The target is the putative pre-16S rRNA nuclease from Chlamydia trachomatis serovar L2b.

Target sequence: MNIAKQQQAFLGIDYGKKRIGLAFASSPLLIPLPIGNVEARSSLTLTAQALVSIIKERAVTTVVFGNPLPMQKAYASSVQSEIQELAALIQEMTAIEVILWDERLSSAQAERMLKSDCGLNRKQRKNSSDSLAATLILSSFLDSRKLY

Starting binder sequence: QRELRRELRKQFKENLKDVYKVIKKQAKDDDDDDDDDDDDTDEAVKKIFRAVAKILRPKFEKVLKKLDA

Co-folded model of the target and the binder:
């Protein structure tokens, strides 16, 4: 008898032009954990393929893709366009739900944590910040949905 | 149920070990750019891990409380 409890597995993504930070949360705990990063590939299609490989490996059921919503549109348009295109590619390739989630507060929180709480210099923060930001993005989303 | 709580605590401990490994790997991959300071890298890894654990432990305790309710 198959137990008909829904398994939930969330992948949190902090997109960057060079590196993409990743976090993961799954049933039963649904606690977001940093899982590292991947390098952006030479094209958005190749980058999507790399992300889809991780989605399949971890049996991800929902992607929470950080969205740097601009207070002013002018300077974020190319990154936001890439995020929208990647989200569409992932949905097309996997048919799983991709949610765009406002990540501006989560990114600022990650930077504040590393700088103020950990006392890390700029170089040390650069090395660790993207996976932490992805974790906070996913945490913010899960908190908003009160899934636990 | 007490067996479920014990299994979830075991799983959370394993999750924290994995988080530490991720943080250490990220620091190690970038360390070659700096030439030498393994001491500073080890301290940074520990500080980052403590900060992450500080966020995760209350979330885990909240999960446990909801299972009891």
């Amino acid at each position: 008898m198959n137990i008909a409890k829904q398994q939930q597995a969330f992948l949190g993504i902090d997109y960057g032009k060079k590196r993409i930070g990743l976090a993961f949360a799954s049933s039963p705990l649904l606690i977001p954990l940093p899982i590292g990063n991947v390098e952006a590939r030479s094209s958005l299609t190749l980058t999507a393929q790399a992300l889809v490989s991780i989605i399949k490996e971890r049996a991800v059921t929902t992607v929470v893709f950080g969205n740097p919503l601009p207070m002013q549109k002018a300077y974020a348009s190319s990154v936001q366009s890439e995020i929208q295109e990647l989200a569409a590619l992932i949905q097309e390739m996997t048919a799983i739900e991709v949610i765009l989630w406002d990540e501006r507060l989560s990114s600022a929180q990650a930077e504040r944590m590393l700088k103020s709480d950990c006392g890390l210099n700029r170089k040390q923060r650069k090395n660790s910040s993207d996976s932490l930001a992805a974790t906070l993005i996913l945490s913010s989303f899960l908190d908003s949905r009160k899934l636990y | 149920q007490r067996e479920l709580r014990r299994e979830l605590r075991k799983q959370f401990k394993e999750n924290l070990k994995d988080v530490y490994k991720v943080i250490k790997k990220q620091a190690k991959d970038d360390d070659d750019d700096d030439d030498d300071d393994d001491d500073d890298t080890d301290e940074a890894v520990k500080k980052i891990f403590r900060a992450v654990a500080k966020i995760l432990r209350p979330k885990f305790e909240k999960v446990l409380k909801k299972l009891d309710a």

All structures and binding outcomes described here are computed predictions rather than measurements.

## Candidate 1

Leu8→Trp/Gln11→Ile/Val52→Lys is predicted to bind far more weakly than the starting design, our initial reference. In that design, Leu8 and Gln11 of the first helix lie against the target's Pro28 and Leu29, while Val52 of the second helix rests on its Pro34. The candidate has no reliable docked position, so its contacts cannot be read. A charge against the nonpolar proline ring is a plausible problem, though the substitutions cannot be separated.

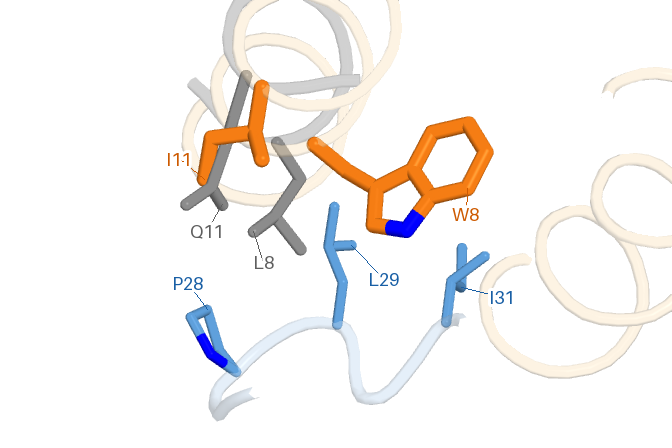
Leu8→Trp and Gln11→Ile, laid onto the earlier design's pose near target Pro28, Leu29 and Ile31, with old side chains gray, new ones orange and target residues blue. Only one of the repeated predictions is pictured each time, with dashes for its possible hydrogen bonds; the description keeps to bonds found in a majority of the models.

## Candidate 2

Asp30→His/Asp34→Asn/Leu56→Pro is predicted to diminish binding sharply, and the reference stays. Asp30, late in the first helix, normally forms a salt bridge with target Arg19, Leu56 touches target Ile31, and the loop residue Asp34 has no lasting partner. No trustworthy complex emerges. I suspect the proline, which removes a backbone hydrogen-bond donor from the middle of the second helix.

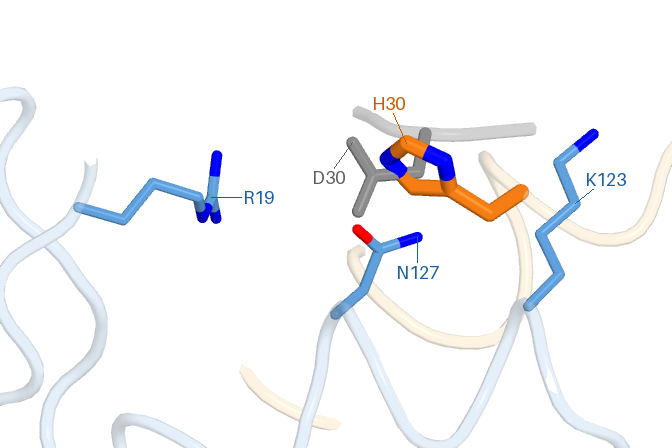
Asp30→His with target Arg19, Lys123 and Asn127.

## Candidate 3

With Ile48→Val/Ile55→Arg/Leu56→Phe, all in the second helix, the binder is predicted to bind much more weakly and is set aside. Val48 keeps the contacts with target Leu114 and Leu120. Arg55 leaves target Met113 for Leu136, and Phe56 reaches beyond Ile31 to Pro32, Thr135 and Ser139, while the binder's Lys59 loses its hydrogen bond to Ser139. The ring may crowd Lys59, or the arginine may suit its hydrophobic surroundings poorly.

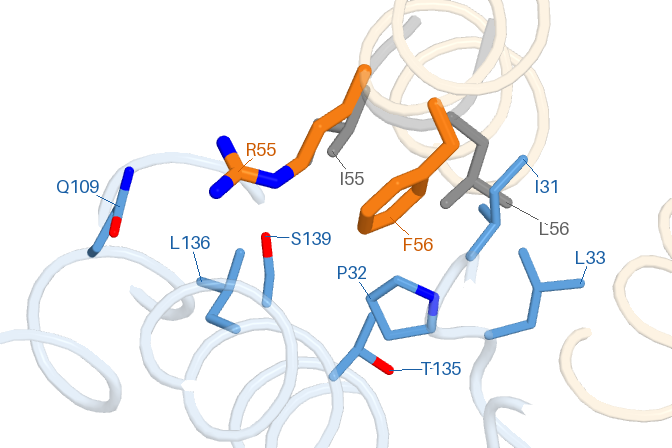
Ile55→Arg and Leu56→Phe among target Ile31, Pro32, Thr135, Leu136 and Ser139.

## Candidate 4

Asp34→Phe/Ala44→Val leaves predicted binding about the same, and neither substitution is kept. Binder position 34 still finds no steady partner, even with an aromatic ring. At position 44, early in the second helix, valine meets target Leu120 where alanine met Gln124, a more hydrophobic pairing that brings no evident benefit.

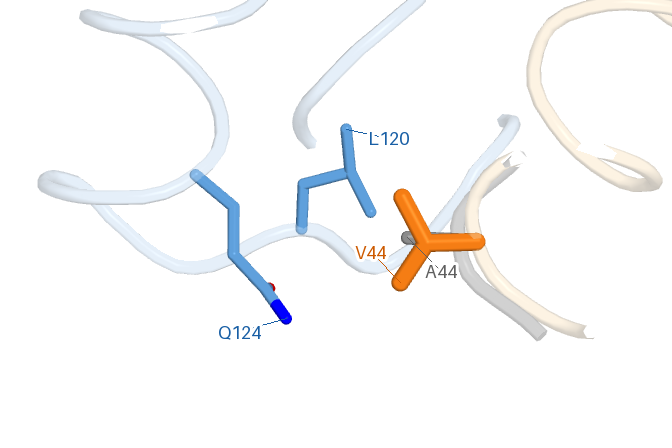
Ala44→Val beside target Leu120 and Gln124.

## Candidate 5

Val52→Glu/Ile55→Lys is predicted to diminish binding severely, so the starting design remains the reference. Nonpolar side chains resting on target Pro34 and Met113 both become charged, and the model cannot place the binder with confidence. Together with candidates 1 and 3, this suggests that burying charge on this face of the second helix costs too much in lost hydration.

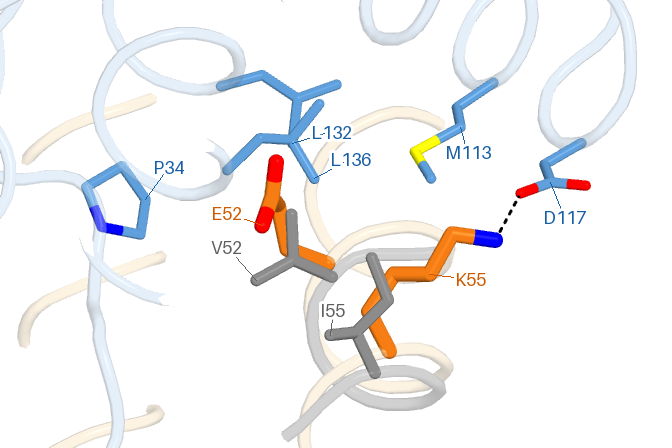
Val52→Glu and Ile55→Lys near target Pro34, Met113, Leu132 and Leu136.

## Candidate 6

Lys47→Leu/Phe60→Ile is also predicted to bind far more weakly and is dropped. In the reference's second helix, Lys47 lies against target Cys118 and Phe60 covers target Leu29 and Ile31. The candidate's placement is too uncertain to interpret. Isoleucine is shorter than phenylalanine and may not span that patch, but the change at 47 could equally contribute.

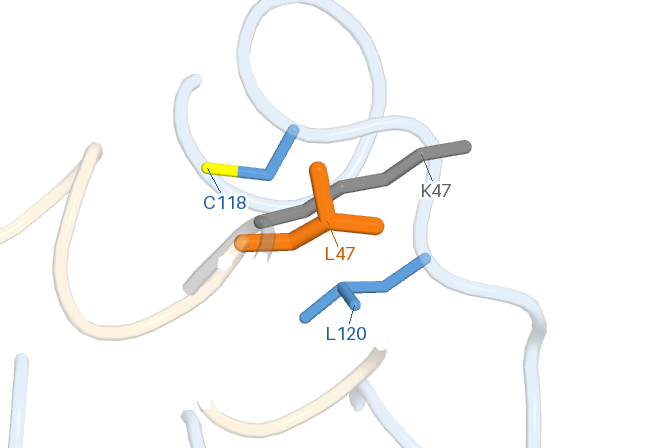
Lys47→Leu near target Cys118 and Leu120.

## Candidate 7

Asp30→Gly/Ala51→Leu is predicted to boost binding and becomes the reference. Ala51, in the second helix, only grazes target Met113 and Cys118; leucine packs against both, probably filling a hydrophobic gap. Gly30 gives up the salt bridge to target Arg19, while the binder's Gln26, a turn earlier, gains hydrogen bonds to target Ser131 and the backbone of Asn127. Glycine may let the first helix settle closer, though either substitution could account for the gain.

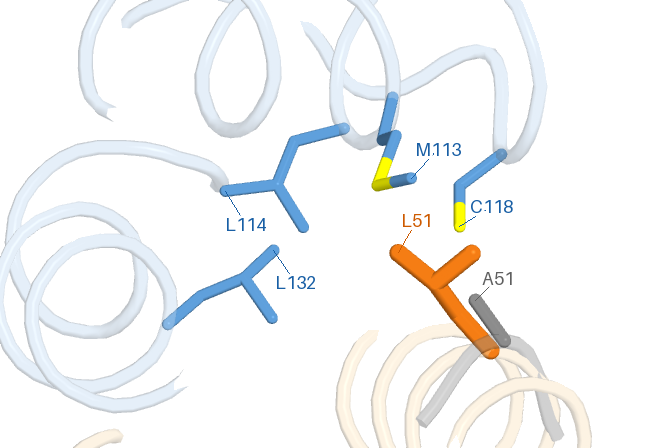
Ala51→Leu with target Met113, Leu114, Cys118 and Leu132.

## Candidate 8

Predicted binding is essentially unchanged by Phe12→Asp/Leu56→Ala, and the reference stands. Phe12, in the first helix, and Leu56 both pack against target Ile31, which their replacements only brush. Meanwhile the binder's Lys59 picks up Ile31, and its Gln26 adds a hydrogen bond to target Ser128. These gains may offset the lost packing, and neither large side chain seems indispensable here.

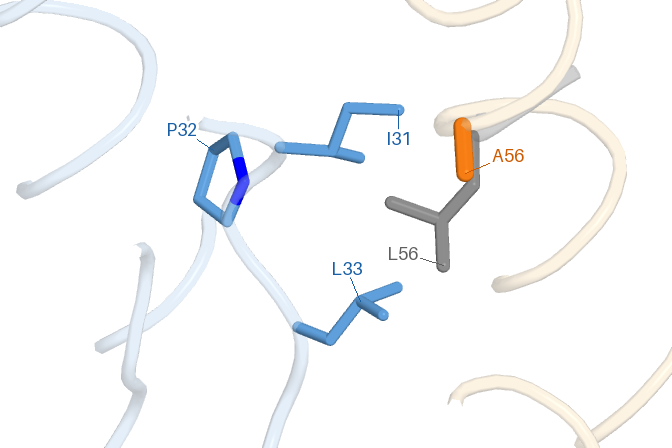
Leu56→Ala beside target Ile31, Pro32 and Leu33.

## Candidate 9

Gln26→Lys/Asp40→Glu is predicted to diminish binding greatly and is not retained. The amide of binder Gln26 can both donate and accept hydrogen bonds, and the residue ties into target Asn37, Asn127 and Ser131. Lysine's side chain can only donate, and it makes just glancing contacts, including one with the like-charged target Arg19. Binder position 40 hardly reaches target Gln124 before or after, so the lost network is the likelier cause.

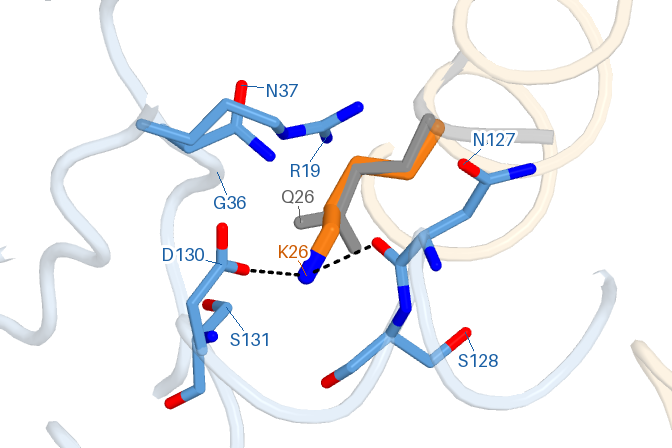
Gln26→Lys among target Arg19, Asn37, Asn127 and Ser131.

## Candidate 10

The Phe60→Asp/Lys66→Ile binder is predicted to bind much more weakly, leaving candidate 7 as the reference. Aspartate replaces the ring covering target Leu29 and Ile31, and isoleucine replaces a lysine near the binder's end that lies against target Tyr148. No dependable pose results. As in candidate 6, loss of Phe60 is a reasonable suspect, but again it does not change alone.

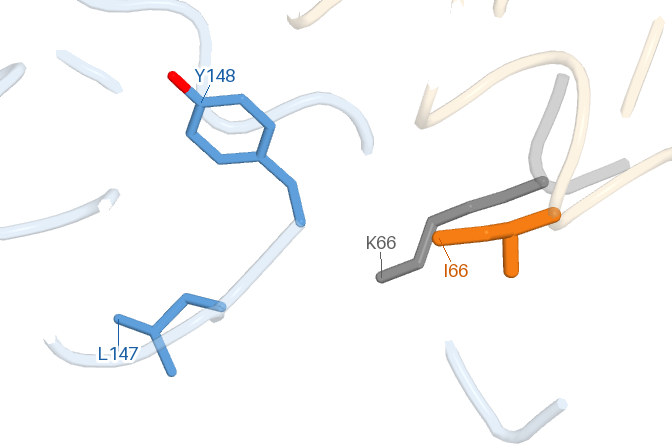
Lys66→Ile near target Leu147 and Tyr148.

## Candidate 11

Leu8→Tyr/Asp31→Leu is predicted to bind more tightly, and both substitutions carry forward. Tyr8 keeps leucine's partners, target Pro28 and Leu29, and its flat ring may suit the proline better. The binder's Leu31, in the loop, has no consistent target contact, just like the aspartate before it. Farther along that loop, Asp35 gains a salt bridge to target Lys123, and binder Val63 now meets target Ile31. The benefit could therefore be direct, indirect or both.

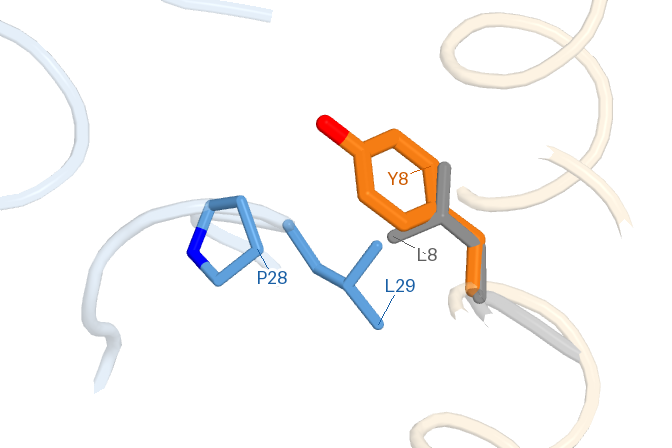
Leu8→Tyr against target Pro28 and Leu29.

## Candidate 12

Phe12→Thr/Gly30→Ser is predicted to diminish binding substantially, so candidate 11 stays the reference. Ser30 adds hydrogen bonds to target Asn127, which glycine scarcely reached. Thr12, however, loses target Ile31, and the binder's Phe60 loses target Leu29. Since aspartate at 12 was tolerated in candidate 8, alongside Ala56, the missing ring is not a sufficient explanation. Serine may shift the first helix, but the contacts do not settle the cause.

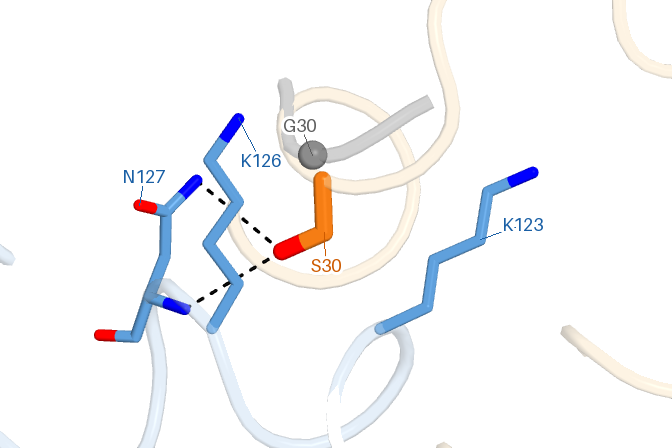
Gly30→Ser near target Lys123, Lys126 and Asn127.

## Candidate 13

Tyr8→Trp/Asp35→Glu/Ile48→Met is predicted to bind more weakly and is passed over. Trp8 still covers target Pro28 and Leu29, and Glu35 preserves the salt bridge to target Lys123, though with less packing. Met48 keeps target Leu114 and Ser128 but loses Leu120. The binder's Gln26 also loses hydrogen bonds, including those to target Asn37 and Ser131, so a changed fit at 48 may be disturbing the polar site nearby.

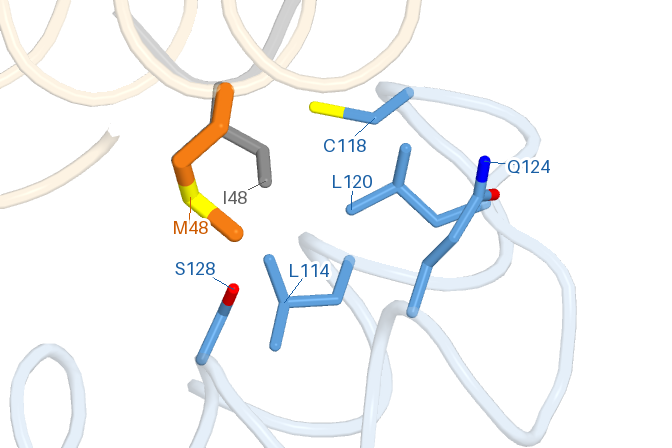
Ile48→Met with target Leu114, Leu120 and Ser128.

## Candidate 14

Gln11→Ile/Ile55→Met/Leu56→Ala is predicted to boost binding and takes over as the reference. Ile11 sits against target Pro28 and Leu29, which glutamine only skimmed in candidate 11. Met55 keeps target Met113 and extends to Leu132 and Leu136, offering reach without the charge of arginine or lysine. Ala56 largely withdraws from target Ile31, as does binder Val63, while binder Phe12 gains target Leu29. Broader hydrophobic packing probably explains the result, though no substitution is tested alone.

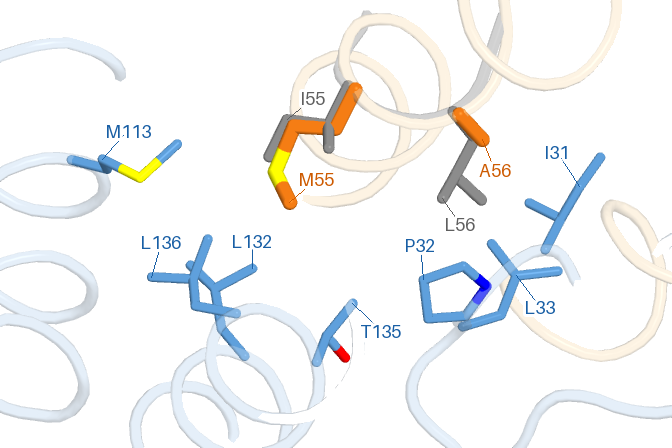
Ile55→Met and Leu56→Ala with target Ile31, Met113, Leu132 and Leu136.

## Candidate 15

Val52→Ala/Lys59→Asp is predicted to diminish binding steeply, and neither is adopted. Ala52 still touches target Pro34. Lys59, in the second helix, lies along target Pro32, hydrogen bonds to Ser139 and forms a salt bridge with Asp143; aspartate loses all of this and packs against Ile31 instead. Reversing the charge near the target's Asp143 is the most plausible culprit, although the smaller residue at 52 may add to the cost.

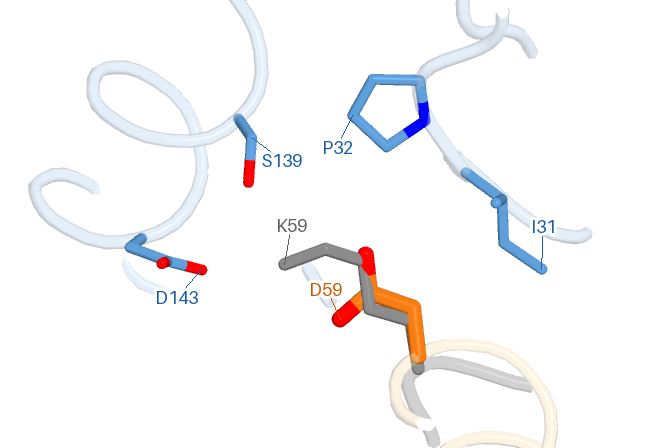
Lys59→Asp near target Ile31, Pro32, Ser139 and Asp143.

## Candidate 16

Gln26→Glu/Arg57→Tyr/Lys62→Arg makes little difference to predicted binding, and the reference is unchanged. Glu26 loses the hydrogen bonds to target Asn37 and the backbone of Asn127, but keeps those to Ser128 and Ser131. Unlike lysine, it retains glutamine's shape and can accept bonds from serine hydroxyls, which may explain the tolerance. In the second helix, position 57 has no steady target contact and position 62 remains marginal.

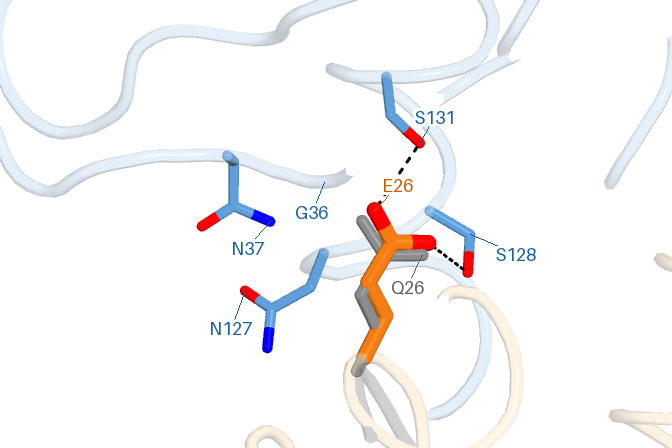
Gln26→Glu with target Asn37, Asn127, Ser128 and Ser131.

## What the target wants

The best design is candidate 14, which carries Leu8→Tyr/Gln11→Ile/Asp30→Gly/Asp31→Leu/Ala51→Leu/Ile55→Met/Leu56→Ala. It is predicted to bind far more tightly than the starting design, with a confidently modelled interface.

Final binder sequence: QRELRREYRKIFKENLKDVYKVIKKQAKDGLDDDDDDDDDTDEAVKKIFRLVAKMARPKFEKVLKKLDA

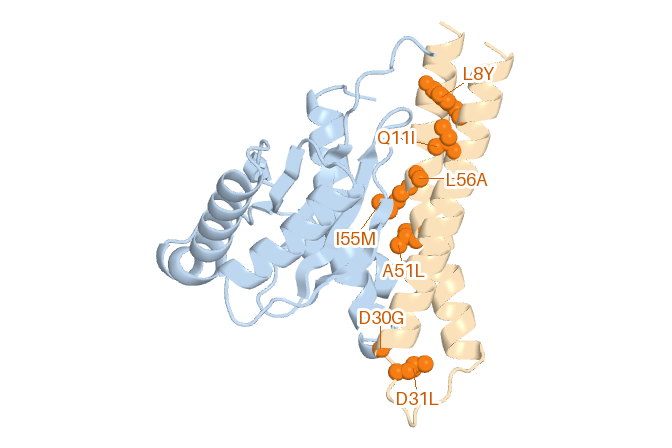
The final complex, with the target pale blue, the binder pale orange and side chains that differ from the start as orange spheres.

The predictions favor hydrophobic coverage of two target regions. Along the stretch from Pro28 to Pro34, the binder uses Tyr8, Ile11, Phe12 and Phe60, with small nonpolar Val52 on Pro34. Against the helical surface formed by the target's Met113, Leu114, Cys118, Leu132 and Leu136, it uses branched Ile48 and Leu51 and the long, uncharged Met55.

Around this packing, the predictions favor glutamine, or possibly glutamate, at binder position 26 for target Ser128 and Ser131, lysine at 59 for Ser139 and Asp143, and an acidic residue at 35 for Lys123. Glycine at 30 and alanine at 56 are small enough to leave their neighbors room, which may be why they fit.

The changes to avoid are charges at binder positions 52 and 55, lysine at 26, aspartate at 59, proline or phenylalanine at 56, and replacement of Phe60. Each appears only in combination with other substitutions, so these are inferences, but every candidate carrying one is predicted to bind far more weakly.